Mutations in a helical minibinder against a CopY family regulator

The starting design was an 81-residue minibinder whose three helices lay against a CopY family transcriptional regulator from Pseudomonadota, mainly along the helices in the target's C-terminal part. All structures and effects on binding described here were computed, not measured, and may be mistaken.

Target sequence: MDGLSRREREIINVLYRVGQATAAQVQEQLADPPSYTTVRTLLTILEGKGHVHHRVDGSRYVYEPAVAREHMGARAVETLLSTFYDNSVELMIAGMLDREEVPAEELDRLAEMIARARKDGR

Starting binder sequence: MSLKELLIALLRRLARAMERSRSPTARRLGVLLYHLSEYVARNGDRIDEDQLERMIDVVEEFVEERREELEEEEEEEEEED

Predicted complex (target, then binder):
């Protein structure tokens, strides 16, 4: 099986951010979401490729990444990059930081670090 | 300071902040961000400066967007109080 499509990668990003989700929850998290039926189809395809698993929770399927327990630790990053992000660190950063909250004092510190480095690099 | 060193420092500071979150999702991502910083440290010589700049740009855009959101929230709270 070839690499992941853009939509498949977006779904994997959602699952890693939230840990587990129903198809409806995945749909809600996608920018410019496709139909519910399309999301279910993509999840089925990802499951057939071995990238996601599901369990039954009441009357619904709940999906999670197949490597969820293996994403703990140093090797998890290399596996996620090669499996889901085309070895693109920028895609991984963007996908992981989307919608995340960081305290204001940390945001100020990060901004100062970037601004200072940009002045020094000119 | 090199772009690689800057990116590593940014990722580690974000990781630390997120690991202190009450959200289990944020804490998990914090652990992953820390290991990502180690990946950059080990492999940074094979990442060209244009890629490092794009990675830093992603962090910067995130920071700027969140700071603007917090400023808007503070203004709204002052008006409501």
């Amino acid at each position: 099986m070839d690499g992941l499509s853009r939509r498949e990668r977006e779904i994997i990003n959602v699952l890693y951010r939230v840990g587990q989700a129903t198809a409806a929850q995945v749909q809600e998290q996608l920018a410019d979401p496709p139909s519910y039926t399309t999301v279910r189809t993509l999840l089925t395809i990802l499951e057939g490729k071995g990238h996601v698993h599901h369990r039954v929770d009441g009357s619904r399927y709940v999906y999670e990444p197949a490597v969820a327990r293996e994403h703990m630790g140093a090797r998890a990053v290399e596996t996620l990059l090669s499996t889901f992000y085309d070895n693109s660190v920028e895609l991984m950063i963007a996908g992981m930081l989307d919608r995340e909250e960081v305290p204001a004092e940390e945001l100020d510190r990060l901004a100062e670090m970037i601004a200072r480095a940009r002045k020094d690099g000119r | 300071m090199s772009l690689k060193e800057l990116l590593i420092a940014l990722l580690r500071r974000l990781a630390r902040a997120m690991e202190r979150s009450r959200s289990p999702t944020a804490r998990r991502l914090g652990v992953l961000l820390y290991h990502l910083s180690e990946y950059v440290a080990r492999n940074g010589d094979r990442i060209d400066e244009d890629q490092l700049e794009r990675m830093i740009d992603v962090v910067e855009e995130f920071v700027e967007e969140r700071r603007e959101e917090l400023e808007e929230e503070e203004e709204e709270e002052e008006e409501e109080d």

On the binder's first helix, L6, L10, L11 and L14 covered a hydrophobic surface formed by target I93, L97, L110, M113, I114 and A117. The second helix set L29, L32, L36 and Y39 against a patch that included target V77, L80, L81, V89 and M96. The third added nonpolar contacts and salt bridges to target E90, D108 and R118. Each variant made one mutation in the running best, initially the starting design, and was compared with it.

M55->W was predicted to be neutral and was not kept. On the binder's third helix, tryptophan lay against target V89 and E90 just as methionine had. The larger ring apparently fitted but found no new partner.

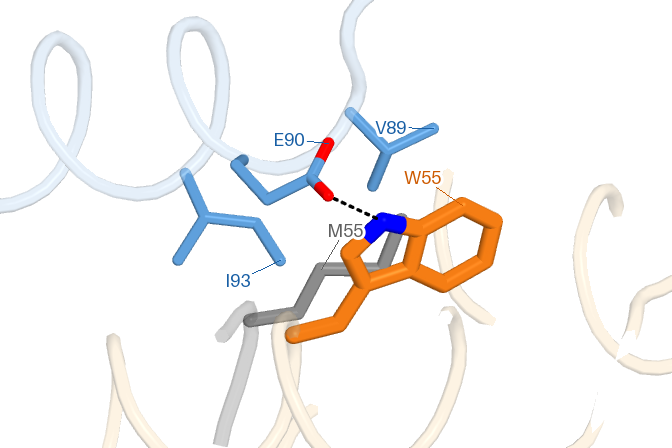
M55->W beside target V89, E90 and I93, with the old side chain gray, the new one orange and target residues blue. Throughout, dashed lines are the polar contacts of just the one model drawn; the text goes by what most predictions agree on, which may be fewer bonds.

A17->M lowered predicted affinity and was dropped. Alanine on the first helix had touched target E106, and methionine reached V102 and P103 as well. Elsewhere, binder L29, R54 and R67 lost their packing against target R17, E90 and A111, respectively. The extra bulk may have shifted the binder at a cost greater than the local gain.

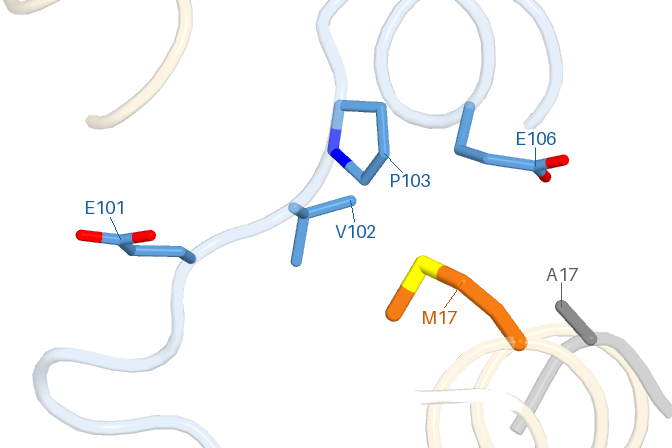
A17->M with target E101, V102, P103 and E106.

With L29->Y, predicted binding was unchanged, so leucine stayed. This second-helix residue had contacted target R17, M96 and E100. Tyrosine retained M96 and E100 but not R17, and binder R66 lost its hydrogen bond to the target E100 backbone. The ring seemed tolerated without offering an advantage.

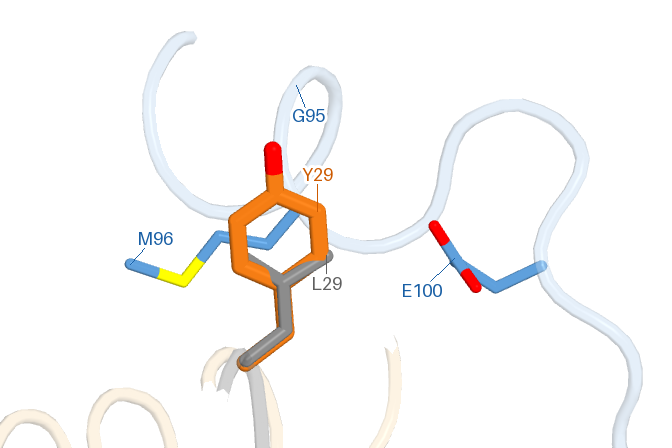
L29->Y with target G95, M96 and E100, the old binder superimposed on the new pose.

A17->R was predicted to be deleterious and was set aside. Like alanine, arginine rested against target E106, forming no salt bridge despite their opposite charges. Binder I56 picked up target I114, but binder T25 and L29 left target R17, and binder R67 left A111. Since methionine had caused some of the same losses, the position probably suited a small side chain.

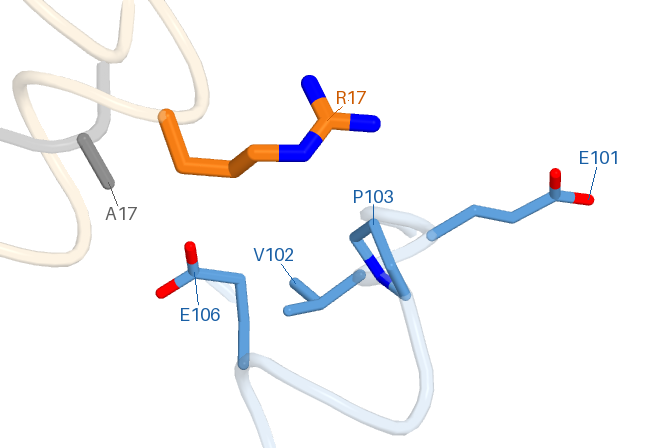
A17->R with target E101, V102, P103 and E106.

I47->F raised predicted affinity and became the running best. Isoleucine, in the loop between the binder's second and third helices, had made no consistent target contact. Phenylalanine only grazed target V89, while binder R54 stopped packing against E90. The ring may have extended the hydrophobic surface or steadied the loop, but so faint a contact did not explain the gain.

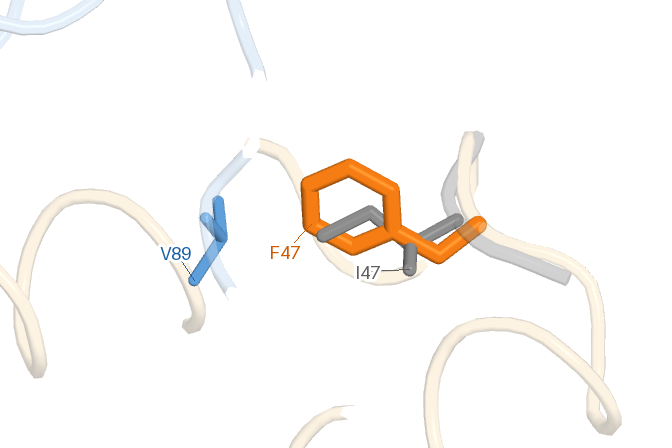
I47->F near target V89.

R13->F left predicted binding unchanged and was not adopted. Arginine on the first helix had formed a salt bridge with target E106 and lain along R109 and L110, close to the positive charge of R109. Phenylalanine touched all of these and M113. Added packing and relief from repulsion plausibly balanced the lost salt bridge.

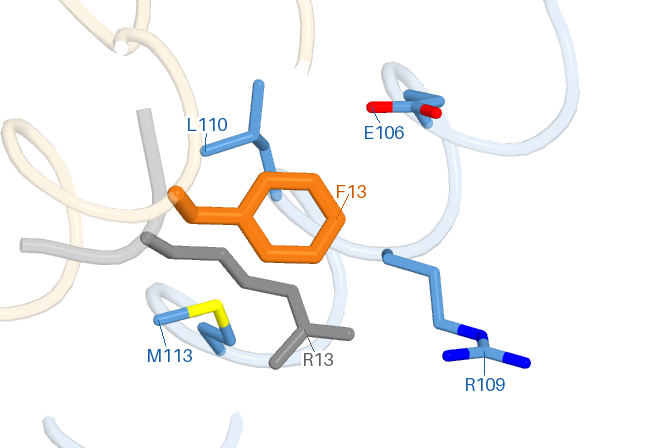
R13->F among target E106, R109, L110 and M113.

For A9->M, the predicted effect was neutral, and alanine remained. Methionine turned a marginal contact between the first helix and target M113 into fuller packing. Binder L6 and L10 already covered that residue, so there may have been little left to bury.

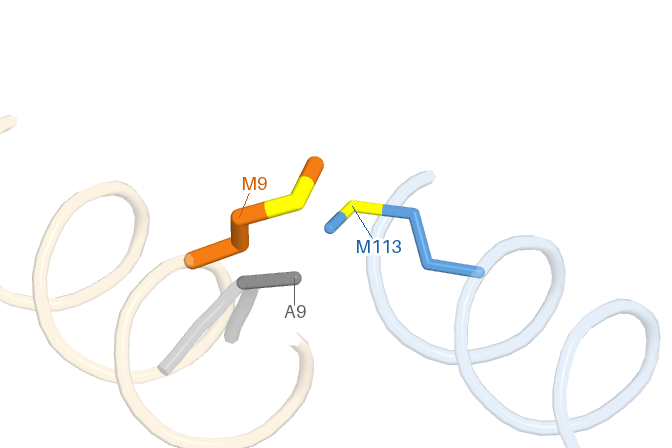
A9->M next to target M113.

R42->N made no clear difference to predicted affinity and was not retained. Arginine on the second helix had paired with target E78, whereas the shorter, uncharged asparagine had no lasting partner. That salt bridge probably contributed little, as is common where water competes for the charges.

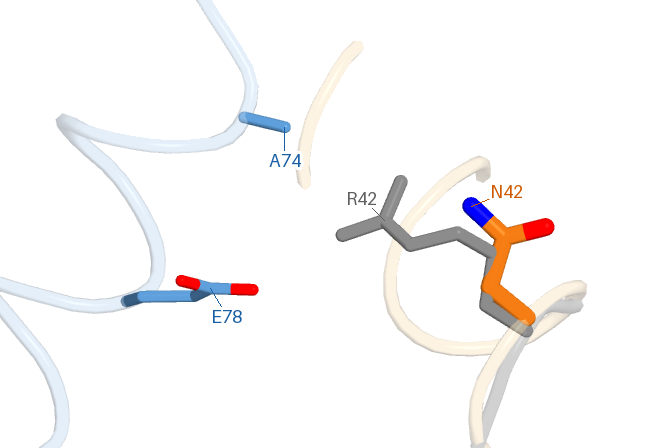
R42->N with target A74 and E78.

L14->M was also predicted to be neutral, leaving leucine in place. Both side chains reached from the first helix to target L97 and L110. This hydrophobic site appeared to accept a branched or a flexible chain of similar size.

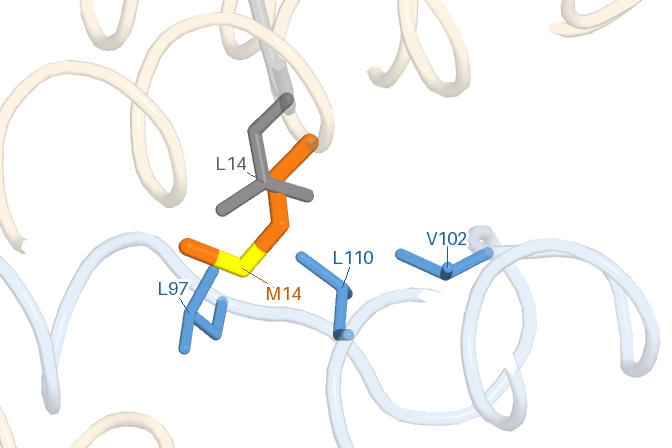
L14->M with target L97, V102 and L110.

After D57->M, predicted binding was about the same, and the variant went no further. Aspartate on the third helix had formed a salt bridge with target R118, which methionine merely brushed. Binder E53 and E60 also paired with that arginine, perhaps making the aspartate redundant.

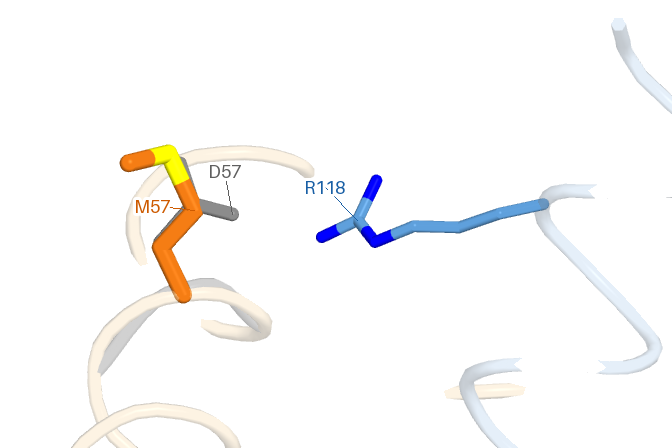
D57->M beside target R118.

H35->F had a neutral predicted effect and was not carried forward. Histidine on the second helix had sat against target G73, and phenylalanine added E70. A glycine and a charged residue likely offered the more hydrophobic ring little extra nonpolar surface.

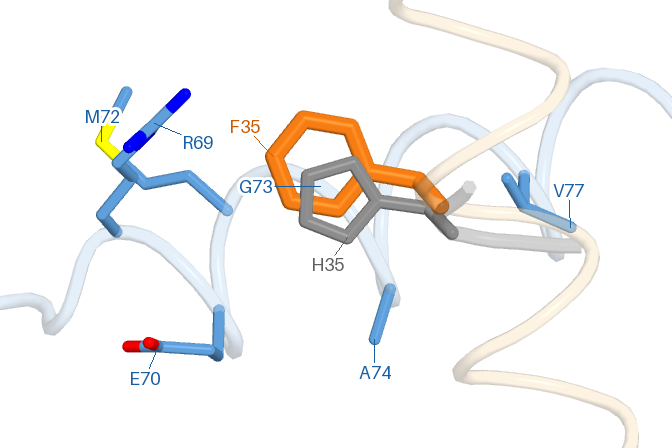
H35->F with target R69, E70, M72, G73, A74 and V77.

L29->I was predicted to be beneficial and joined F47 in the running best. Isoleucine kept the contacts with target M96 and E100 and gave up target R17. Tyrosine had the same partners without a benefit, so the contacts alone did not account for the result. The compact, beta-branched shape may have fitted better against M96.

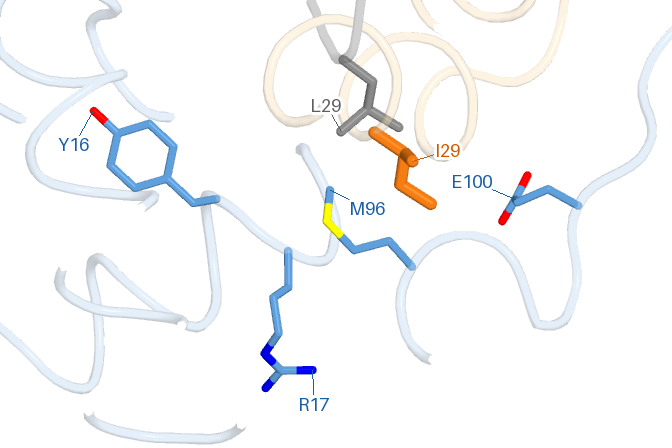
L29->I with target Y16, R17, M96 and E100.

A26->S improved predicted binding and was added to the running best. Alanine, early in the second helix, had been barely within reach of target E100, and the serine hydroxyl formed a hydrogen bond to it. Binder L36 also gained target M92, while binder V63 and R67 lost A111. The hydrogen bond was the likeliest cause, since it gave the glutamate a polar partner with almost no added bulk.

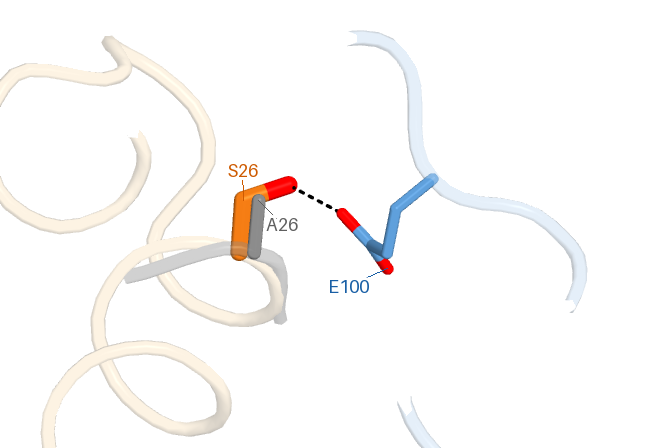
A26->S beside target E100, the old binder superimposed on the new pose.

Y39->H did not noticeably alter predicted affinity, so tyrosine was retained. From the second helix it had covered target V77, E78, L81 and V89, while the smaller histidine kept only V77 and L81. Those hydrophobic residues may have supplied most of what the position contributed.

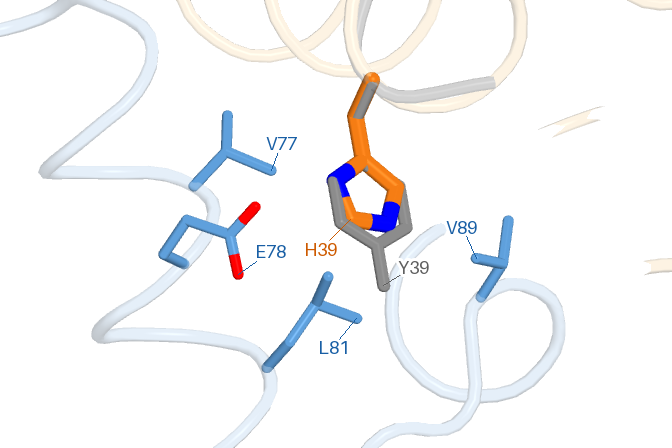
Y39->H with target V77, E78, L81 and V89, the old binder superimposed on the new pose.

L3->K was predicted to be neutral and was left out. Leucine near the binder's N-terminus had no stable target contact, and lysine just skimmed target R122. The like charges presumably mattered little at this flexible edge.

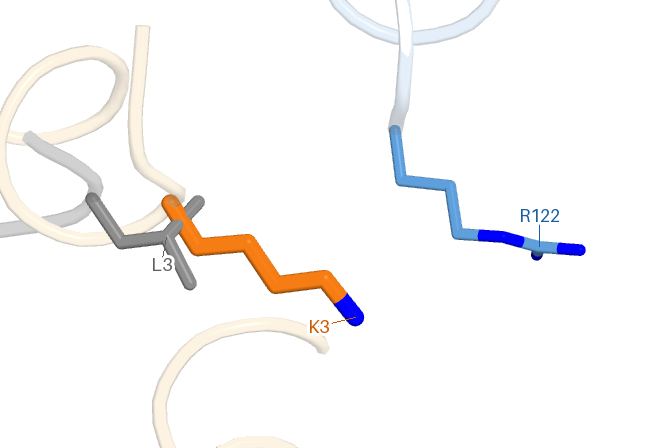
L3->K near target R122.

With E60->D, predicted binding was again unchanged, and glutamate stayed. Aspartate preserved both the third helix's contact with target I114 and its salt bridge to R118. The long arginine could probably adjust to a shorter acid.

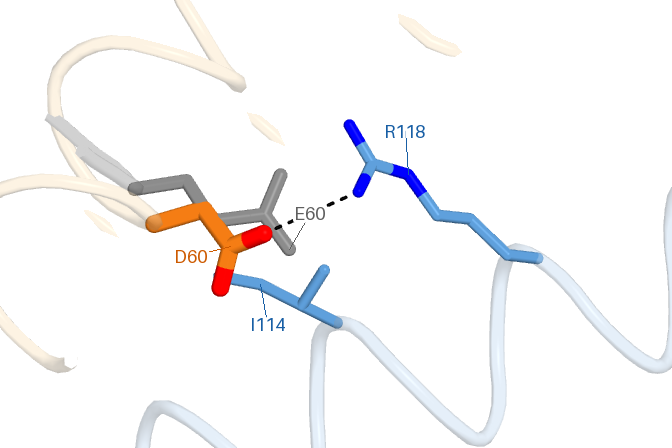
E60->D with target I114 and R118.

L70->I came out neutral in predicted affinity and was not taken up. Either isomer on the third helix rested on target A104. Binder V63 regained target A111 while binder M18 lost L97, small changes that may have offset each other.

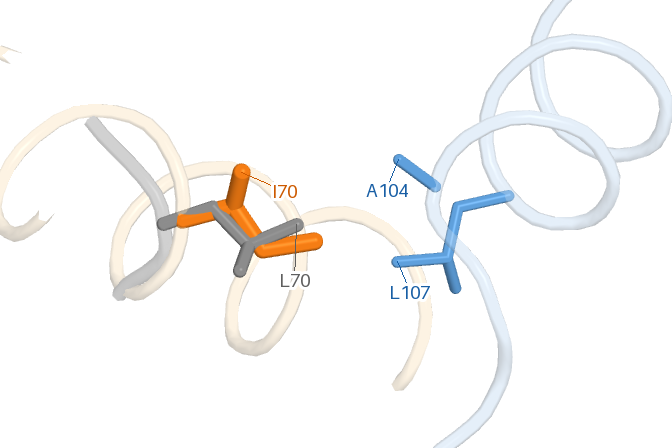
L70->I with target A104 and L107, the old binder superimposed on the new pose.

The best design overall combined I47->F, L29->I and A26->S. Its predicted binding was far better than that of the starting design, and its interface was modelled with confidence.

Final binder sequence: MSLKELLIALLRRLARAMERSRSPTSRRIGVLLYHLSEYVARNGDRFDEDQLERMIDVVEEFVEERREELEEEEEEEEEED

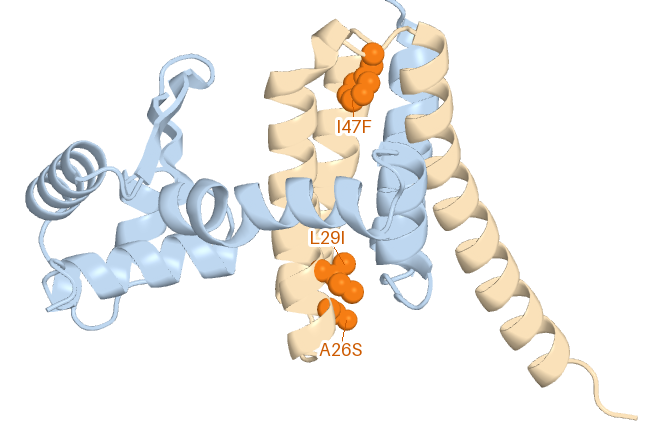
The final complex, with the target pale blue, the binder pale orange and side chains that differ from the start shown as orange spheres.

Taken together, the predictions favored a binder that covered the target's hydrophobic helical surfaces. Binder L6, L10, L11, L14, V58, F62 and V63 supplied nonpolar side chains for target I93, L97, L107, L110, M113 and I114, while L32, L33, L36 and Y39 covered V77, L80, L81, V89, M92 and M96. Most of these binder positions were never mutated, so their importance was inferred from contacts. The gains came from isoleucine at binder position 29 against target M96, a small hydrogen-bond donor at 26 facing target E100, and, for less clear reasons, phenylalanine at 47 near target V89.

Around that core, the models paired binder acids with target R118 and binder arginines with target E90, E106 and D108, although the salt bridges from binder positions 13, 42 and 57 could each be given up without a clear predicted cost. Larger hydrophobic side chains at binder positions 9, 35 and 55 brought no predicted benefit. The substitution to avoid was a long side chain at binder position 17, where the predictions preferred alanine against target E106 to either methionine or arginine.